The target was the VapC9 PIN-like domain-containing protein from Candidatus Bathyarchaeota archaeon.

Target sequence: MMTYKNSSKVERSGKVVVFDTNILLFMVRKPSDIFAELEEIVKEPFVPVVLDVTLMEISKLTKSKSIKLKLNALTVYDFIIKKLQVVNFNKKNLSVDEAIYQFAIENNCIVVTGDKKLRQMLKHKGIKVICIKNRHLKEC

Starting nanobody (VHH) sequence: QVQLVESGGGLVRTGGSLRLSCAASGSGVSINIVKWYRQAPGLQREWIATILFGGDVHYASSVEGRFTGSRENEETVYLYLNNLEPEDTAVYYCEVLVLRGVRLYWGQGTQVTVSS

Structure prediction before any mutation:
């Protein structure tokens, strides 16, 4: 939690880091370690972000058929609501991956994803991508 | 430039109610997500509610059923505090995300004091 500052114009900013659904589901099984790993990779202040469409995907999974997936999704949903920022990026007719791609380009974000196609598209545009390798986050 | 102001705090008796507001001003401001926190003297800052852009609200278990959040418009959000107890005494803060540059803003806070 950032220290409260008594000012008429308080701004806190940093590099934007965007997560996809599958990364969040993986990371929820390792509470609190994810930010430590990100801090070592990013090496500057950052704002961890989830898009509204990604939150909606998680929300649907909380009603899933699978008990394990449902519980993991509930844990992720609670984590997002409490610890992450949710950005309303309501671009009509975009898939979740398209929304992440477009948002990252517009805001020059770092993207954390395991999706190979999305990674290739982002790297083509010079966007930094962080992936999971051997159960840890690594720049890829 | 964005300015964020919390207001609506005050002194109220146990069982009373207050309406807190979180208002942003500035050219082209559009509040995305709003999070409410509170901090009592000597305690850690506590998350109490998150108000999503669409108006859906999520609450901490400590306030669920007593507090109600709502979005008035793109610049203003309310938090209604009902059935207040002395344990609700704290400074209440809103944290706002603004999409222009993806910036977090944090207000000065508004004091809520609940007497027995």
């Amino acid at each position: 939690m950032m220290t409260y500052k008594n000012s008429s114009k308080v701004e806190r900013s940093g590099k934007v880091v965007v997560f996809d659904t599958n990364i969040l589901l993986f990371m929820v099984r390792k509470p609190s370690d994810i930010f430590a790993e990100l801090e070592e990779i990013v090496k500057e202040p950052f704002v961890p972000v989830v898009l509204d469409v990604t939150l909606m995907e998680i929300s649907k999974l909380t009603k899933s058929k699978s008990i394990k997936l449902k519980l993991n999704a509930l844990t992720v949903y609670d984590f997002i609501i409490k610890k992450l920022q949710v950005v309303n990026f309501n671009k009509k007719n975009l898939s979740v991956d398209e929304a992440i791609y477009q948002f990252a380009i517009e805001n020059n974000c770092i993207v954390v994803t395991g999706d190979k196609k999305l990674r290739q598209m982002l790297k083509h545009k010079g966007i930094k991508v962080i992936c999971i390798k051997n159960r840890h986050l690594k720049e890829c | 430039q964005v300015q964020l102001v919390e207001s609506g705090g005050g002194l109220v008796r146990t069982g009373g109610s207050l309406r807190l507001s979180c208002a942003a001003s500035g050219s082209g401001v559009s509040i995305n997500i709003v999070k409410w926190y509170r901090q009592a003297p000597g305690l850690q800052r506590e998350w109490i509610a998150t108000i999503l852009f669409g108006g859906d609200v999520h609450y901490a278990s400590s306030v669920e059923g007593r507090f109600t959040g709502s979005r008035e418009n793109e610049e203003t959000v309310y938090l209604y505090l009902n059935n207040l107890e002395p344990e609700d005494t704290a400074v209440y803060y809103c944290e706002v995300l603004v999409l222009r540059g993806v910036r977090l803003y944090w207000g000065q806070g508004t004091q809520v004091t609940v007497s027995s």

Every structure and binding outcome here was computed, and none was measured.

Mutant 1, V102A in the binder's CDR3 (numbered sequentially along the chain), improved on the starting design in predicted affinity. V102 had rested against target V16, F103 and N107, whereas alanine only grazed target G14 and V16. Binder L99 gained contact with target F103, binder L97 moved from target V87 to Q85, and binder R103 lost its salt bridge to target E11. The gain may have come from the loop resettling. This mutant became the baseline.

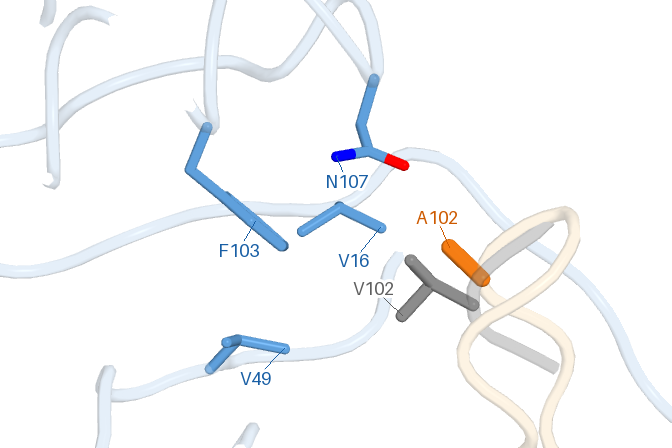
V102A beside target V16, V49, F103 and N107, with the old side chain gray, the new one orange and target residues blue. Each close-up shows one of several predicted models, with close polar atoms joined by dashes; the description keeps to bonds found in a majority of the models.

Mutant 2, N32V in CDR1, was a probable large impairment. Valine kept the packing against target V87 and also met N88, but it could not make asparagine's hydrogen bond to the N88 backbone. The pose shifted, and binder K35 lost its bond to the backbone of target K82. The asparagine amide therefore seemed to help position the binder, and N32 stayed.

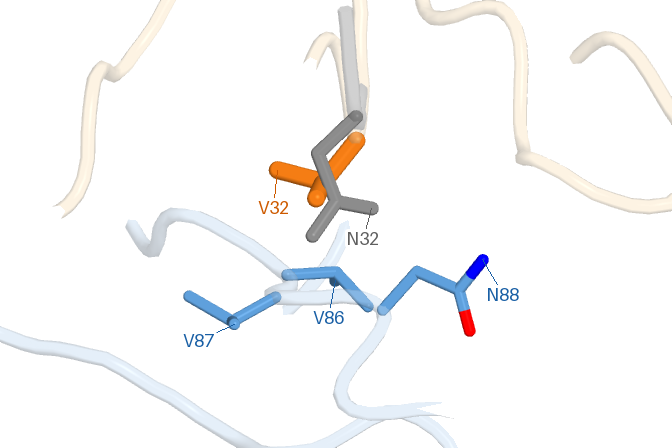
N32V with target V86, V87 and N88.

For mutant 3, the model said that R100K in CDR3 strengthened the interface. Neither residue had a lasting contact with the target, and the positive charge was conserved. Binder L104 newly packed against target V47, but nothing at position 100 itself explained the gain. R100K joined V102A in the baseline.

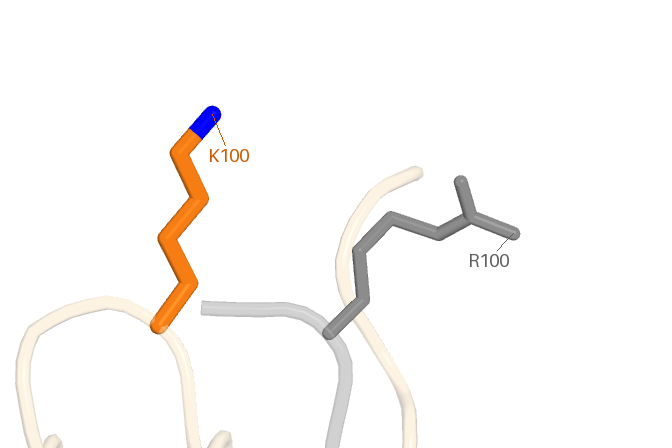
R100K, with the old binder laid onto the new pose and no target residue near enough to draw.

In mutant 4, with F53L in CDR2 and Y105T in CDR3, predicted engagement with the target faded. Leucine still lay against target N88, as phenylalanine had, while threonine gave up tyrosine's contact with target V10. Losing either ring could have reduced the packing surface, and the two effects could not be separated. Neither edit was kept.

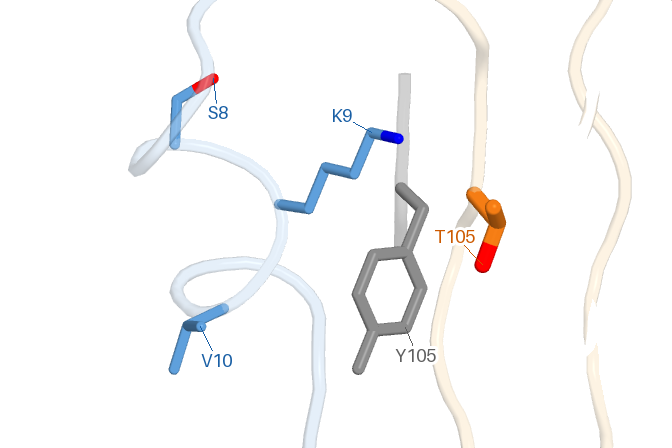
Y105T with target S8, K9 and V10.

After E95D and Y105F in CDR3, mutant 5 was predicted to hold the target far more loosely than the baseline did. E95 had hydrogen-bonded to target Q85, despite lying near the like charge of target E11. Aspartate, one carbon shorter, hardly reached Q85. The ring at binder position 105 moved from target V10 to E11, the pose shifted, and binder F53 met target D52. The lost hydrogen bond was a plausible cause, though not an isolated one. Both edits were dropped.

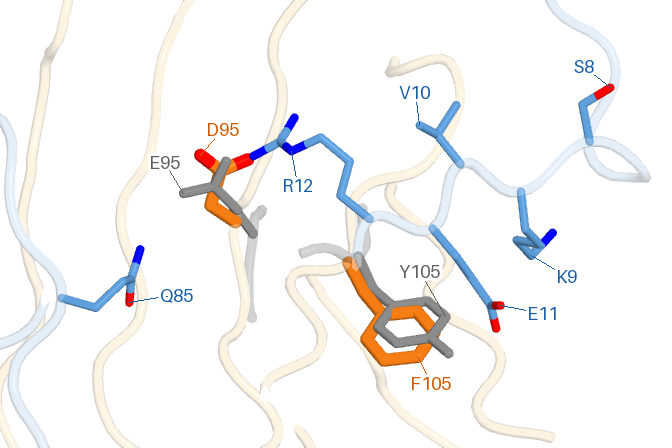
E95D and Y105F with target S8 to R12 and Q85.

Mutant 6, F53Y, declined from the baseline in computed affinity. Both rings packed against target N88, and binder W106 gained a hydrogen bond to target E11. These contacts did not explain why the added hydroxyl was costly. The baseline stood.

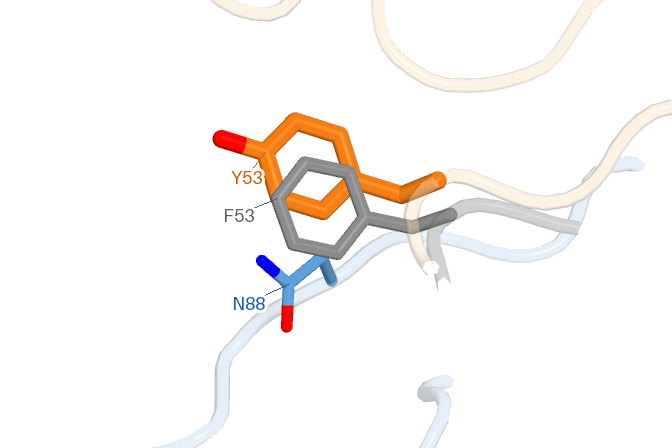
F53Y beside target N88.

Mutant 7, K35V in the framework, was a probable severe impairment. Lysine had donated hydrogen bonds to the backbone of target I81, K82 and L84, where a helix gives way to a loop. Exposed carbonyls at a helix end suit a positive amine, and valine has neither the reach nor the donor group. The mutant could not be placed reliably on the target, which suggested that K35 was an anchor. The lysine was retained.

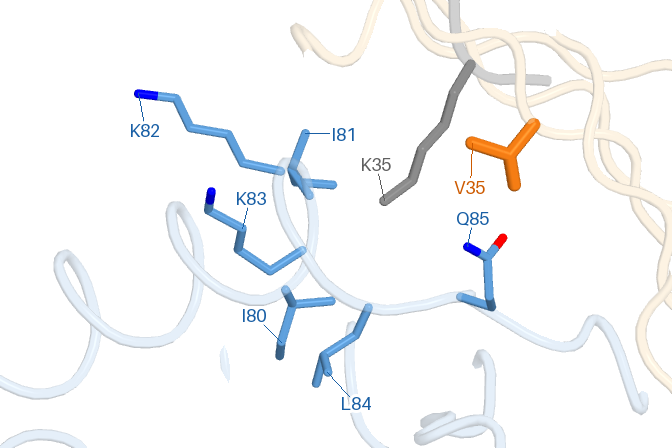
K35V with target I80 to Q85.

Mutant 8 paired I33A in CDR1 with F53Y, and the modelled interface strengthened. Alanine still touched target V86 and tyrosine still touched target N88, while binder L104 left target V47. Because F53Y alone had hurt this same baseline, the benefit appeared to come from I33A, by itself or in concert with the tyrosine. A methyl group may have fitted against the target strand more easily than a branched side chain. Both edits entered the baseline.

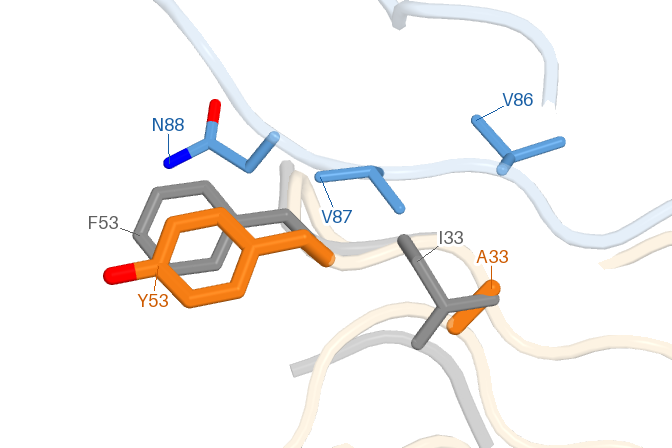
I33A and F53Y with target V86, V87 and N88.

With D56E in CDR2, mutant 9's predicted engagement remained steady. Aspartate had no persistent partner, and the longer glutamate merely brushed target Y77, as might be expected at the rim of the interface. The edit was not carried forward.

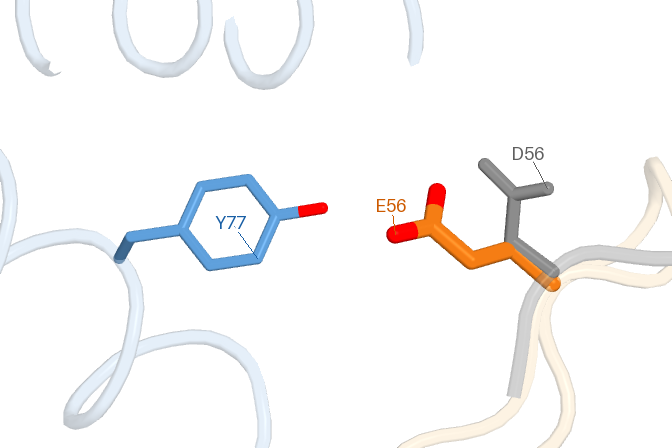
D56E beside target Y77.

After A33V, mutant 10 was expected to bind much more loosely than the baseline. The side chain's contact moved from target V86 to Q85. Binder L97 lost target V47, while binder W106 gained a backbone hydrogen bond with target V10. Valine, like the original isoleucine, branches right next to the backbone, so crowding at this spot would fit the results for both. A33 stayed.

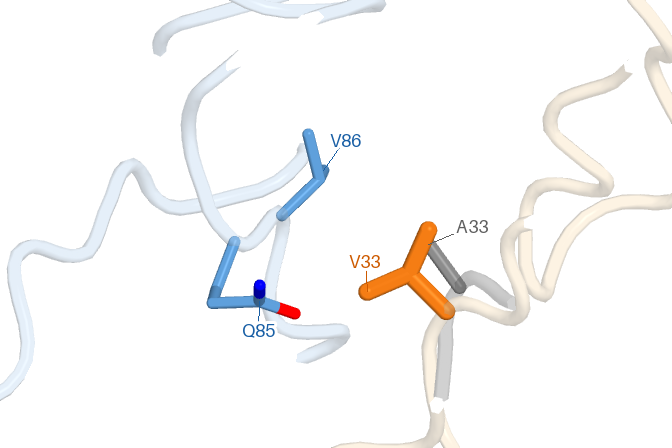
A33V with target Q85 and V86.

Mutant 11, V98T with A102I in CDR3, showed no real departure from the baseline in predicted affinity. Position 98 made no stable target contact with either residue. A102 had skimmed target R12, S13, G14, V16 and V47, whereas isoleucine settled against target V16, V87 and F103. Meanwhile binder L52, L97 and L99 lost their contacts with target L55, V47 and F103, respectively. The new packing may simply have offset the losses, and neither edit was adopted.

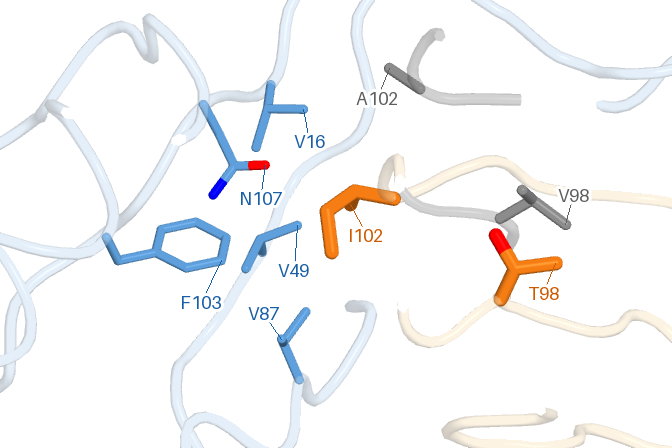
V98T and A102I with target V16, V49, V87, F103 and N107, the old binder laid onto the new pose.

Mutant 12, the reversion K100R, was a probable wash. Again, neither side chain stayed in touch with the target. Lysine's earlier advantage did not reappear in this background, which argued against a firm preference at the position. K100 remained in the baseline.

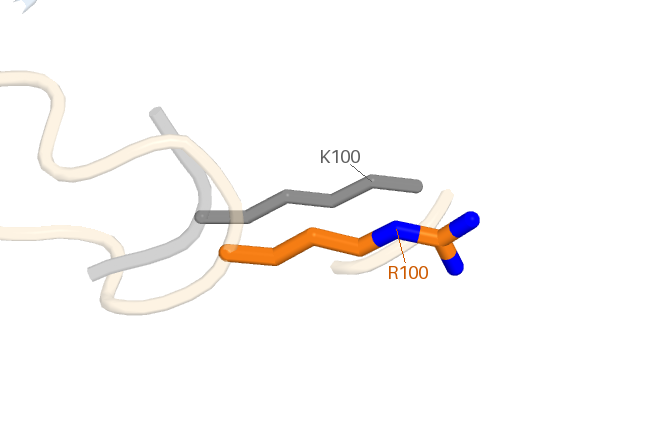
K100R, with no target residue near enough to draw.

For mutant 13, the model said that G101P in CDR3 left the interface about as strong as before. Glycine had lightly touched target S13 and G14, and proline lightly touched target N107, while binder L104 regained target V47. The loop apparently tolerated a stiffer residue without profiting from it. The baseline was unchanged.

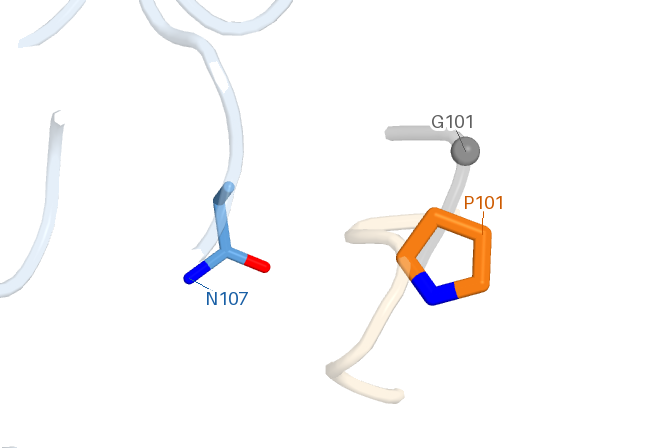
G101P beside target N107, with the old binder laid onto the new pose.

Mutant 14 carried Y53N and L97F, and its computed engagement held level. Asparagine kept the contact with target N88. In CDR3, phenylalanine kept leucine's contacts with target V47 and Q85 and extended to V49 and V87, but binder K35 lost its hydrogen bond to the backbone of target I81. Broader hydrophobic coverage may have been balanced by that loss or by the missing ring at position 53. Neither edit was kept.

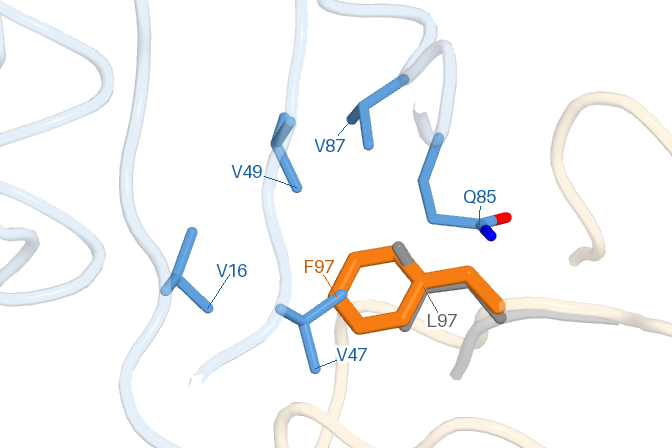
L97F with target V16, V47, V49, Q85 and V87.

After T50E and Y53F in CDR2, mutant 15's predicted grip was far looser than the baseline's. T50 had packed against target I81 and hydrogen-bonded to its backbone, while glutamate made only glancing contact with target I81 and V86. Binder L52 came away from target L55 and I81, binder K35 met target Q85, and the ring at position 53 stayed on target N88. A carboxylate cannot replace a hydroxyl as a donor and is costly to bury among nonpolar groups. That made T50E the likelier cause, although it was never tried alone. Both edits were discarded.

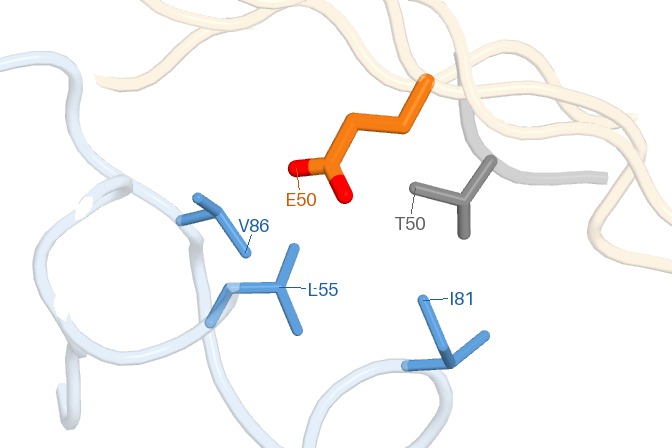
T50E with target L55, I81 and V86.

Mutant 16, A33V with A102I, declined from the baseline in predicted affinity. Valine again met target Q85 instead of V86, and isoleucine replaced alanine's faint contacts with packing on target V16, F103 and N107. Binder N32, L52 and L97 lost their packing on target V87, L55 and V47, respectively. Binder Y105 gained target E11, and binder W106 formed a backbone hydrogen bond with target V10. The decline was milder than with A33V alone, so I102 may have partly compensated, and smaller was evidently not always better at position 102. The baseline stood.

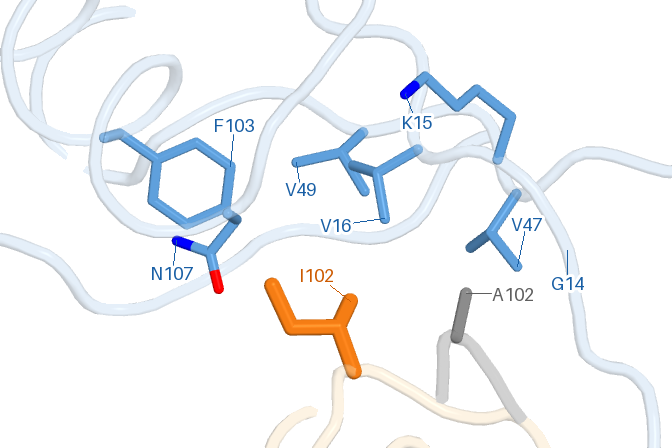
A102I with target G14, K15, V16, V47, V49, F103 and N107.

The best design overall was mutant 8, which carried I33A, F53Y, R100K and V102A. It was predicted to bind far better than the starting nanobody, with a confidently modelled interface.

Final sequence: QVQLVESGGGLVRTGGSLRLSCAASGSGVSINAVKWYRQAPGLQREWIATILYGGDVHYASSVEGRFTGSRENEETVYLYLNNLEPEDTAVYYCEVLVLKGARLYWGQGTQVTVSS

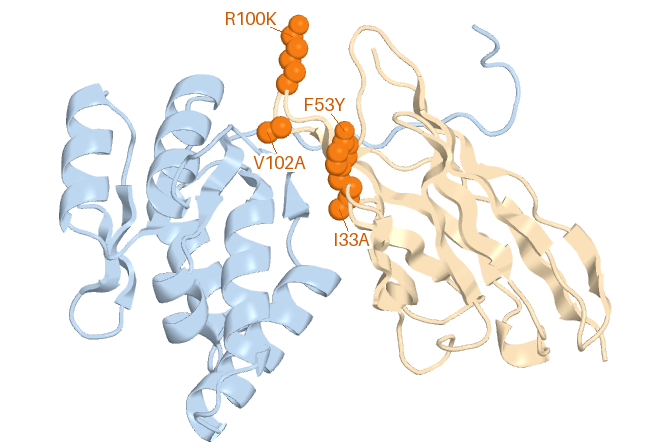
The final complex, with the target pale blue, the binder pale orange and the side chains changed from the start as orange spheres.

Taken together, the predictions favored a binder that gripped the target's helix end and the following strand, from I81 to N88, with well-placed polar groups. Single edits supported binder K35, whose long amine reached the backbone at the helix end, and N32, whose amide bonded to the backbone of target N88. Paired edits pointed less firmly to a small hydroxyl at binder position 50 for target I81, and to a glutamate at 95 long enough to reach target Q85. Binder W47, L52, H58 and L99 supplied surrounding packing but were never edited.

The predictions also favored alanine at binder position 33, against target V86. At 102, alanine did better than valine, though isoleucine was tolerated in combination. Position 97 accepted leucine or, in a paired edit, phenylalanine over the target's valines. Positions 53 and 100 showed no consistent preference, and the edits at 56 and 101 made little difference. The changes to avoid were valine in place of N32 or K35, a branched side chain at 33 and, more tentatively, an acid at 50, a shorter acid at 95 or the loss of tyrosine at 105.